# Fitting a minibinder to an Eco47II family endonuclease

How can a small protein cover an oily patch while satisfying the polar groups around it? The site on this bacterial Eco47II family restriction endonuclease poses that problem: its helices expose aliphatic and aromatic side chains, interspersed with glutamines and bordered by loops bearing charged residues.

Target sequence: MQNHIGTFHQNVLGAVAGWHNLGTGSVVDLVNPERKLIAEVKNKYNTISGGKLAELYGTLERLVMPKASDYKDYTAYYVSIIPRRPERYERPFTPSDKEKGARCPRNELIREIDGSSFYELVTGDPNALQSLYAALPTVIQVVVGSLQQMRDADLLKQYFAAAFG

Starting binder sequence: MSRRERRLLVEAAVALLESQIELAEAGRLPPEEKRAYIEIADEVERDPSDDPDVREVAEALKKLKRAILRRSR

Predicted starting complex, target first:
């Protein structure tokens, strides 16, 4: 049994107070009603082909703009856990729209964000994603039985326990 | 450590290793981490295990080592 990398991040982030992982069949991956936020999480910048990014923009627009939508006036995030460039960003999402020969319009409610910045937005910890990566060598050595339980393994167990149980 | 806790750690390790593979393929792993992962991968390969959980982690480590070596620049 293998989970997609994006599923892992959705489970971790959806376990944070106020956040909900909406699961399969939902129009977006994560919601925080109190903060009026929704998010679509992809593992990296090229998970969605360039032609499909304008479709994603349209989906997000239909969620946050219509009066009849449950998510009217929410801020929608397109999250790339591994962004195209090794930089932090949070800005309007303006992908190219091939059918219109122009970029999708700027909308303050429709944003793109990298994984490190989104983890900070969700958790309040600017180093949250980095800390998960930093714990990994210790967790590997614990699993293979070559090392005593250490603090980094406990940190990772904390995140997983919060997410699953 | 309970069996359930161990299984959770294995699933976390594999998922995070898959993320590191993508960073390695993009040339974005720091040099110190590259060296550490190769060393761990080599050590695990020298003492193969019959434990399916260990083998699952070992396979992800092997893929990471390959990605690091292909992108050495």
């Amino acid at each position: 049994m293998q989970n997609h990398i994006g599923t892992f991040h959705q489970n971790v982030l959806g376990a944070v107070a106020g956040w909900h992982n909406l699961g399969t069949g939902s129009v977006v991956d994560l919601v925080n009603p109190e903060r009026k936020l929704i998010a679509e999480v992809k593992n990296k910048y090229n998970t969605i082909s360039g032609g499909k990014l304008a479709e994603l923009y349209g989906t997000l627009e239909r969620l946050v703009m219509p009066k009849a939508s449950d998510y009217k006036d929410y801020t929608a995030y397109y999250v790339s856990i591994i962004p195209r460039r090794p930089e932090r960003y949070e800005r309007p999402f303006t992908p190219s729209d091939k059918e219109k020969g122009a970029r999708c319009p700027r909308n303050e409610l429709i944003r793109e964000i990298d994984g490190s910045s989104f983890y900070e937005l969700v958790t309040g910890d600017p180093n949250a994603l980095q800390s998960l990566y930093a714990a990994l060598p210790t967790v590997i050595q614990v699993v293979v039985g070559s090392l005593q339980q250490m603090r980094d393994a406990d940190l990772l167990k904390q995140y997983f326990a919060a997410a699953f149980g | 450590m309970s069996r359930r806790e161990r299984r959770l750690l294995v699933e976390a390790a594999v998922a995070l290793l898959e993320s590191q593979i993508e960073l390695a393929e993009a040339g974005r792993l720091p040099p110190e981490e590259k060296r550490a992962y190769i060393e761990i991968a080599d050590e695990v390969e020298r003492d193969p295990s019959d434990d399916p959980d260990v083998r699952e982690v070992a396979e992800a480590l092997k893929k990471l080592k390959r990605a690091i070596l292909r992108r050495s620049r």

All structures and binding changes here are computed, not measured. Each round alters the baseline, the best binder so far.

## Round 1: isoleucine in place of Glu18, arginine in place of Glu22, glutamate in place of Arg28

In the binder's first helix, Glu18 rests on target Ile5 and Glu22 hydrogen-bonds to target Asn43. Arg28, in the following loop, lies against target Ile82 and Pro86 and bonds to the backbone of Pro83 and Arg84. What does rearranging these charges do?

The variant is predicted to bind much more weakly, with no reliable placement. Glutamate cannot donate arginine's hydrogen bonds, a plausible cost, though any of the substitutions could contribute.

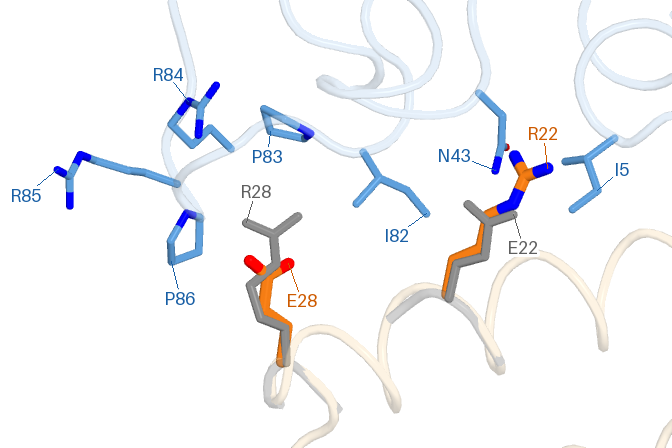
Glu28 and Arg22, laid onto the earlier pose near target Asn43 and Ile82 to Pro86, with old side chains gray, new ones orange and target residues blue. These views use one predicted model apiece and draw its polar contacts as dashes; the text follows the consensus of the predictions, so the two can differ.

## Round 2: arginine in place of Glu33

Glu33, in the binder's second helix, has no lasting target contact. How does a longer, positive side chain fare?

It is predicted to bind more tightly and becomes the baseline. Arg33 hydrogen-bonds to target Gln130 and lies against Tyr133, while a shift in pose brings binder Val44 onto target Val144. The gain probably comes from engaging an idle position.

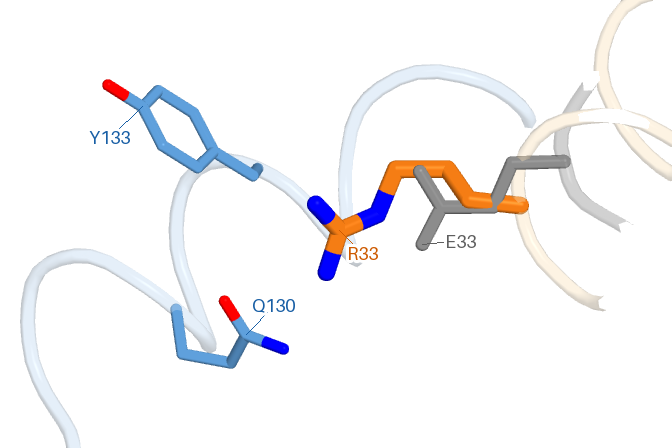
Arginine in place of Glu33, with target Gln130 and Tyr133.

## Round 3: glutamine in place of Leu9, tyrosine in place of Ser19, methionine in place of Gln20

Along the first helix, Leu9 grazes target Val139, Val142 and Val143; Ser19 brushes target Ile5, Ile82 and Tyr133; and Gln20 rests on Tyr133. What follows from redistributing bulk and polarity?

Predicted binding is much weaker, and no convincing pose emerges. Tyrosine may crowd the interface, or glutamine may suit the valines poorly; their effects cannot be separated.

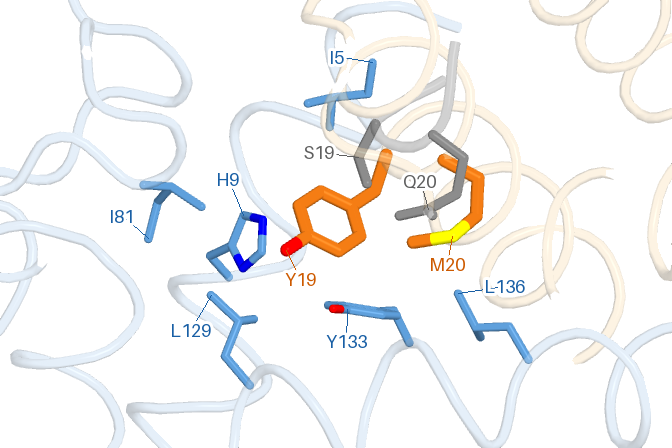
Tyrosine in place of Ser19 and methionine in place of Gln20, near target Ile5, His9, Tyr133 and Leu136.

## Round 4: glycine in place of Val54

Val54, in the third helix, sits against target Val144. Does its side chain matter?

Predicted binding is about the same, so the baseline stays. Gly54 only skims target Val143 and Val144, but binder Val57 now meets Val144 and binder Leu16 reaches target Phe160, perhaps compensating.

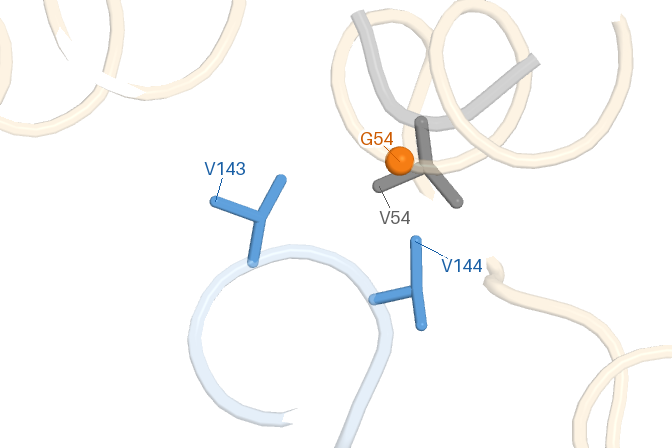
Glycine in place of Val54, with target Val143 and Val144.

## Round 5: glutamate in place of Ala36

Ala36, in the second helix, lightly touches target Pro137. What does extra length bring?

The variant is predicted to bind about as tightly and is not adopted. Glu36 leans on Pro137, and binder Arg4 and Leu8 reach the target's C-terminus. However, Arg28 leaves target Pro86 and Arg33 loses its bond to target Gln130, so gains and losses may cancel.

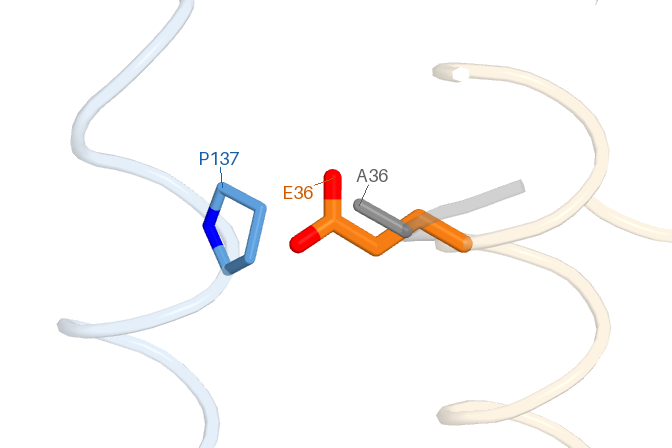
Glutamate in place of Ala36, with target Pro137.

## Round 6: alanine in place of Ser19

Ser19 makes only glancing contact with target Ile5, Ile82 and Tyr133. How much does one hydroxyl count?

Without it, the binder is predicted to bind much more weakly, and the baseline holds. Ala19 skims the same residues plus target His9. The pose shifts, taking binder Arg6 and Val10 off target Val143 and binder Leu16 off Tyr133, while other contacts form. These exchanges do not explain so large a drop.

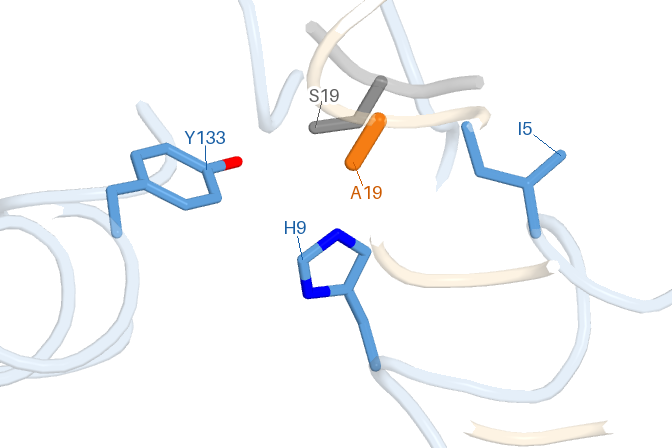
Alanine in place of Ser19, with target Ile5, His9 and Tyr133.

## Round 7: lysine in place of Arg33

Arg33 bonds to target Gln130 and covers Tyr133. Are two positive side chains interchangeable here?

Lysine is predicted to bind much more weakly. It loses the bond and scarcely reaches Tyr133. Binder Ser19 gains contact with that ring, but Leu23 leaves it, and binder Tyr37 leaves target Pro137. Steady contact with this target helix seems to matter more than charge.

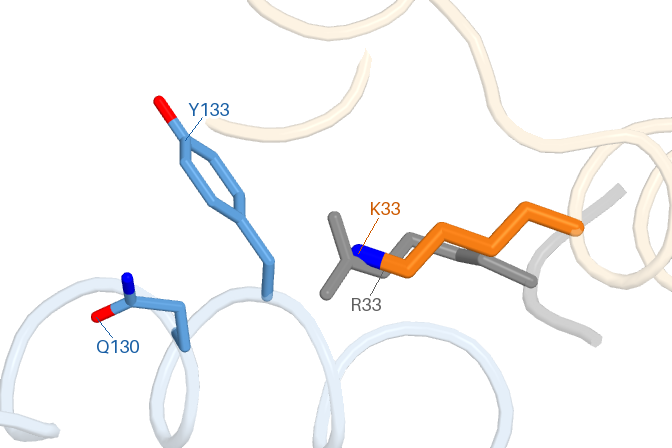
Lysine in place of Arg33, with target Gln130 and Tyr133.

## Round 8: isoleucine in place of Tyr37

Tyr37, in the second helix, spans target Leu136 and Pro137. What happens with a branched hydrophobic side chain?

The design is predicted to bind much more weakly and has no dependable pose. Aromatic rings pair well with proline, and the shorter isoleucine probably cannot cover the same surface.

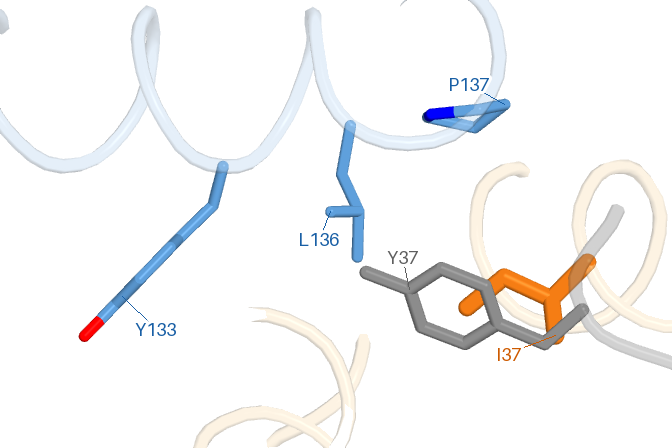
Isoleucine in place of Tyr37, with target Tyr133, Leu136 and Pro137.

## Round 9: tryptophan in place of Ala13, methionine in place of Ser19, isoleucine in place of Leu23

Ala13 grazes target Leu136 and Val139, Ser19 brushes target Ile5, Ile82 and Tyr133, and Leu23 rests on those last two. How does a bulkier first helix fare?

Much weaker binding is predicted, without a trustworthy placement. Enlarging two small residues may hold the helix off the target, although the change at Leu23 could also contribute.

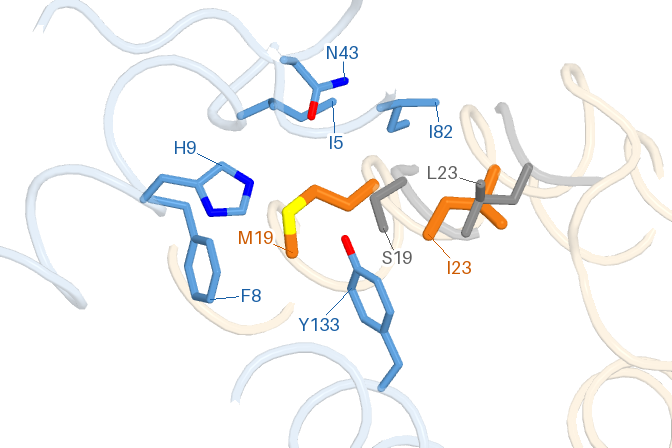
Methionine in place of Ser19 and isoleucine in place of Leu23, near target Phe8, Ile82 and Tyr133.

## Round 10: isoleucine in place of Glu18, lysine in place of Ser19, serine in place of Arg33

Glu18 now bonds to target His4 and touches Ile5. Ser19 keeps its light contacts, and Arg33 holds target Gln130 and Tyr133. What is the combined effect?

The variant is predicted to bind more weakly. In a shifted pose, Ile18 has no stable partner, Lys19 meets target Asn43, and Ser33 only skims target Tyr133, Ala134 and Pro137. The hydrogen bonds lost at 18 and 33 may share responsibility.

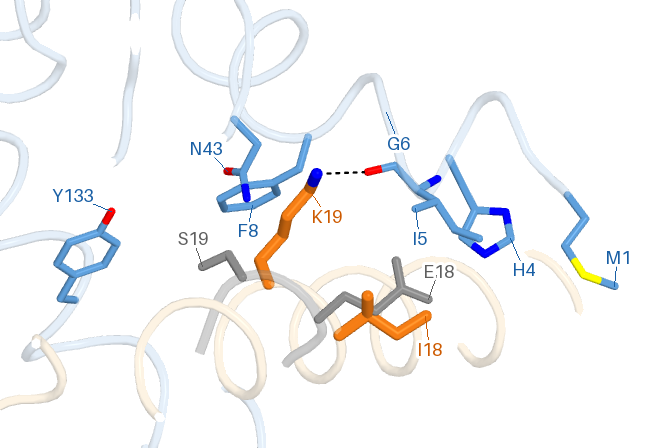
Lysine in place of Ser19 and isoleucine in place of Glu18, near target His4, Ile5 and Asn43.

## Round 11: glutamate in place of Leu23

Leu23, late in the first helix, bridges target Ile82 and Tyr133. What does a similarly sized acid do?

It is predicted to bind more weakly, leaving the baseline unchanged. Glu23 keeps Ile82 but loses Tyr133, probably because a carboxylate favors water over this nonpolar setting.

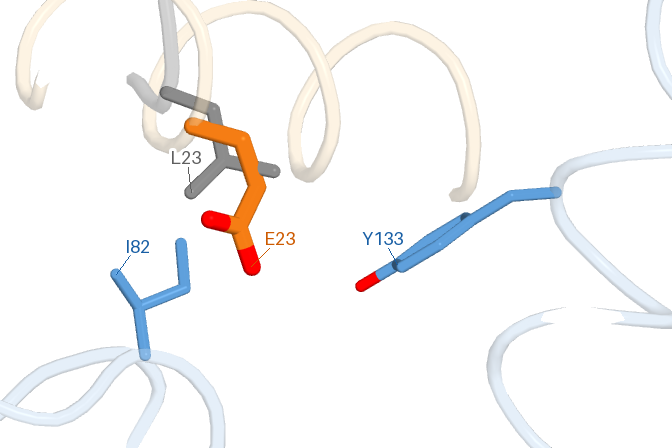
Glutamate in place of Leu23, with target Ile82 and Tyr133.

## Round 12: leucine in place of Glu18, tyrosine in place of Arg28, valine in place of Leu61

Glu18 engages target His4 and Ile5, while Arg28 bonds to the backbone of target Pro83 and touches Pro86. Leu61, in the third helix, rests on target Ile140. How does this less charged combination compare?

Predicted binding is weaker. Leu18 meets target Met1 and Ile5 and Tyr28 retains Pro86, but both hydrogen bonds disappear, and Val61 hardly reaches Ile140. Any of these losses could matter.

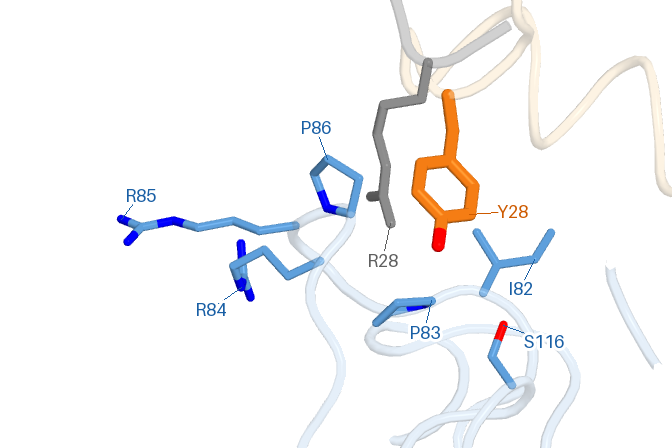
Tyrosine in place of Arg28, beside the target loop from Ile82 to Pro86.

## Round 13: arginine in place of Leu8

Leu8, in the first helix, has no consistent target partner. Can changing it matter?

The variant is predicted to bind more tightly and becomes the baseline. Arg8 also lacks a steady contact, but the pose shifts. Binder Arg6 moves its backbone-directed hydrogen bond from target Val143 to Leu147, binder Leu9 replaces Val10 against Val143, and binder Leu16 leaves target Tyr133. Similar movements accompany the loss in round 10, so they alone do not explain the gain.

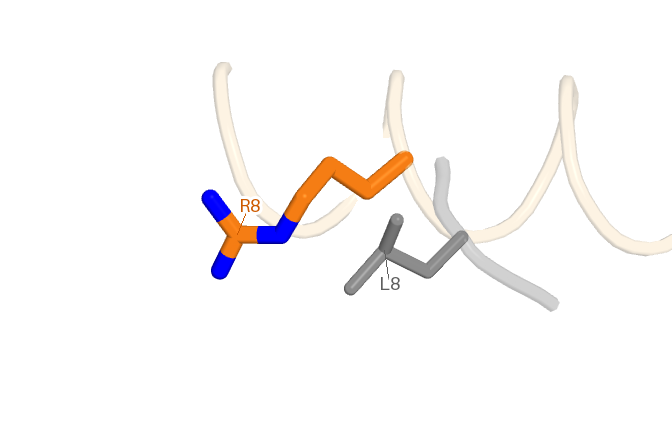
Arginine in place of Leu8, with no target residue near enough to draw.

## Round 14: lysine in place of Glu11, serine in place of Ala15, alanine in place of Leu16

In the first helix, Glu11 has no steady partner, Ala15 touches target Phe8, and Leu16 covers target Phe8, Leu136 and Val139. What comes of changing all three?

Tighter binding is predicted, and all three carry forward. Lys11 remains free, Ser15 keeps Phe8, and Ala16 keeps Phe8 and Leu136. Binder Glu43 gains a hydrogen bond to target Gln141. A smaller residue at 16 may let the helix settle better, but no substitution can be credited individually.

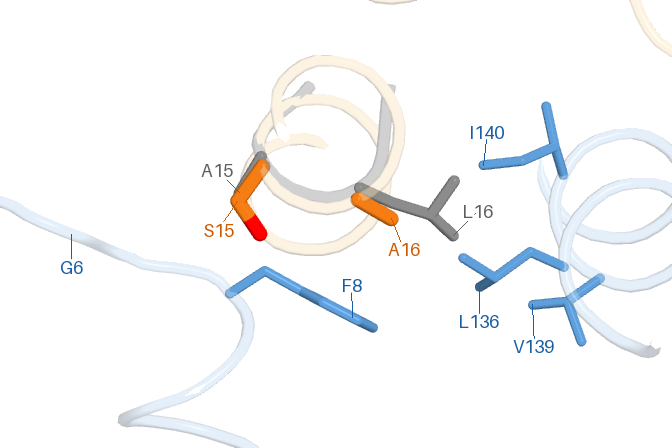
Alanine in place of Leu16 and serine in place of Ala15, near target Phe8, Leu136 and Val139.

## Round 15: aspartate in place of Arg28, tyrosine in place of Asp50 and Asp51

Arg28 holds the target loop from Ile82 to Pro86. In another binder loop, Asp50 forms a salt bridge with target Arg151, which Asp51 also touches. How does reworking both loops turn out?

The result is predicted to bind more weakly. Asp28 merely brushes Ile82, neither tyrosine finds a lasting partner, and binder Arg6 loses its bond to target Leu147. Giving up polar anchors in both loops is a likely cause.

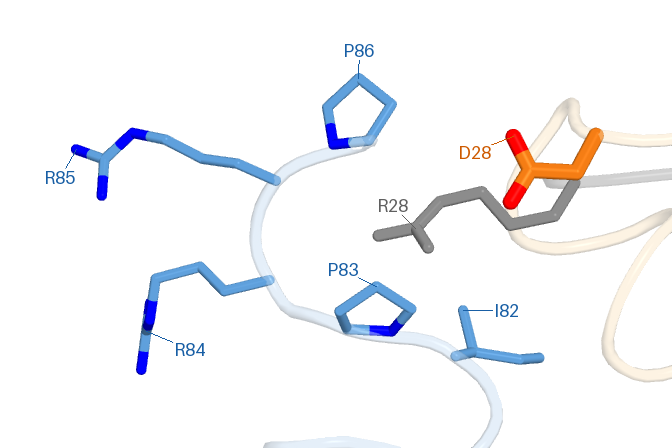
Aspartate in place of Arg28, beside target Ile82 to Pro86.

## Round 16: glutamine in place of Arg33

In this baseline, Arg33 lies against target Tyr133 and Pro137 without bonding to Gln130. What does a neutral amide do?

Predicted binding is essentially unchanged, and arginine stays. Gln33 rests on target Ala134, binder Gln20 picks up target Tyr133, and binder Val54 meets target Gln148. Positive charge at 33 appears dispensable when contact with this helix persists.

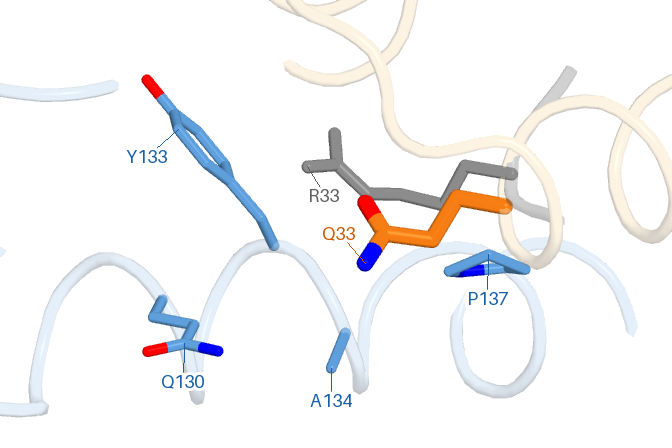
Glutamine in place of Arg33, with target Gln130, Tyr133, Ala134 and Pro137.

## The resulting design

The best design comes from round 14 and carries Arg8, Lys11, Ser15, Ala16 and Arg33. It is predicted to bind much more tightly than the start, with a confidently modelled interface.

Final binder sequence: MSRRERRRLVKAAVSALESQIELAEAGRLPPERKRAYIEIADEVERDPSDDPDVREVAEALKKLKRAILRRSR

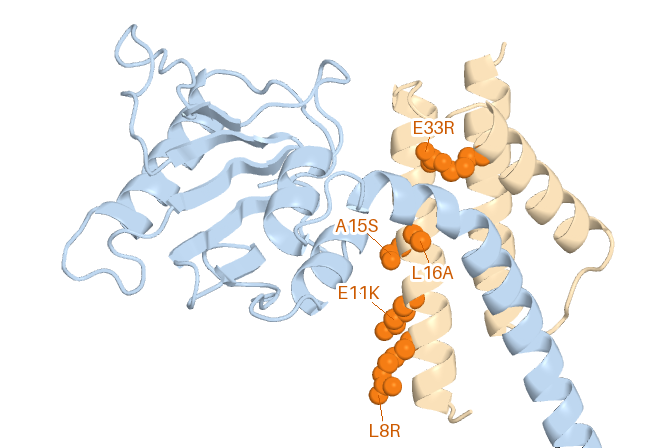
The final complex, with the target pale blue, the binder pale orange and substituted side chains as orange spheres.

## What this target wants

The predictions favor a nonpolar core of contacts: binder Leu23 between target Ile82 and Tyr133, and an aromatic ring at binder 37 against target Pro137. Binder Leu17 and Leu61 cover target Ile140, though neither is changed alone. Small residues at binder 15, 16 and 19 fit against target Phe8, with serine preferred at 19.

At binder 33, they favor arginine, or glutamine in the final setting, against the target helix around Tyr133. They also favor keeping Arg28 for the target's loop backbone and Asp50 for target Arg151, although that evidence comes from combined substitutions. Away from the contacts, arginine is preferred to leucine at binder 8.

The modelled results argue against glutamate at 23, lysine at 33, isoleucine at 37 and alanine at 19, and, less directly, against added bulk at 13 and 19.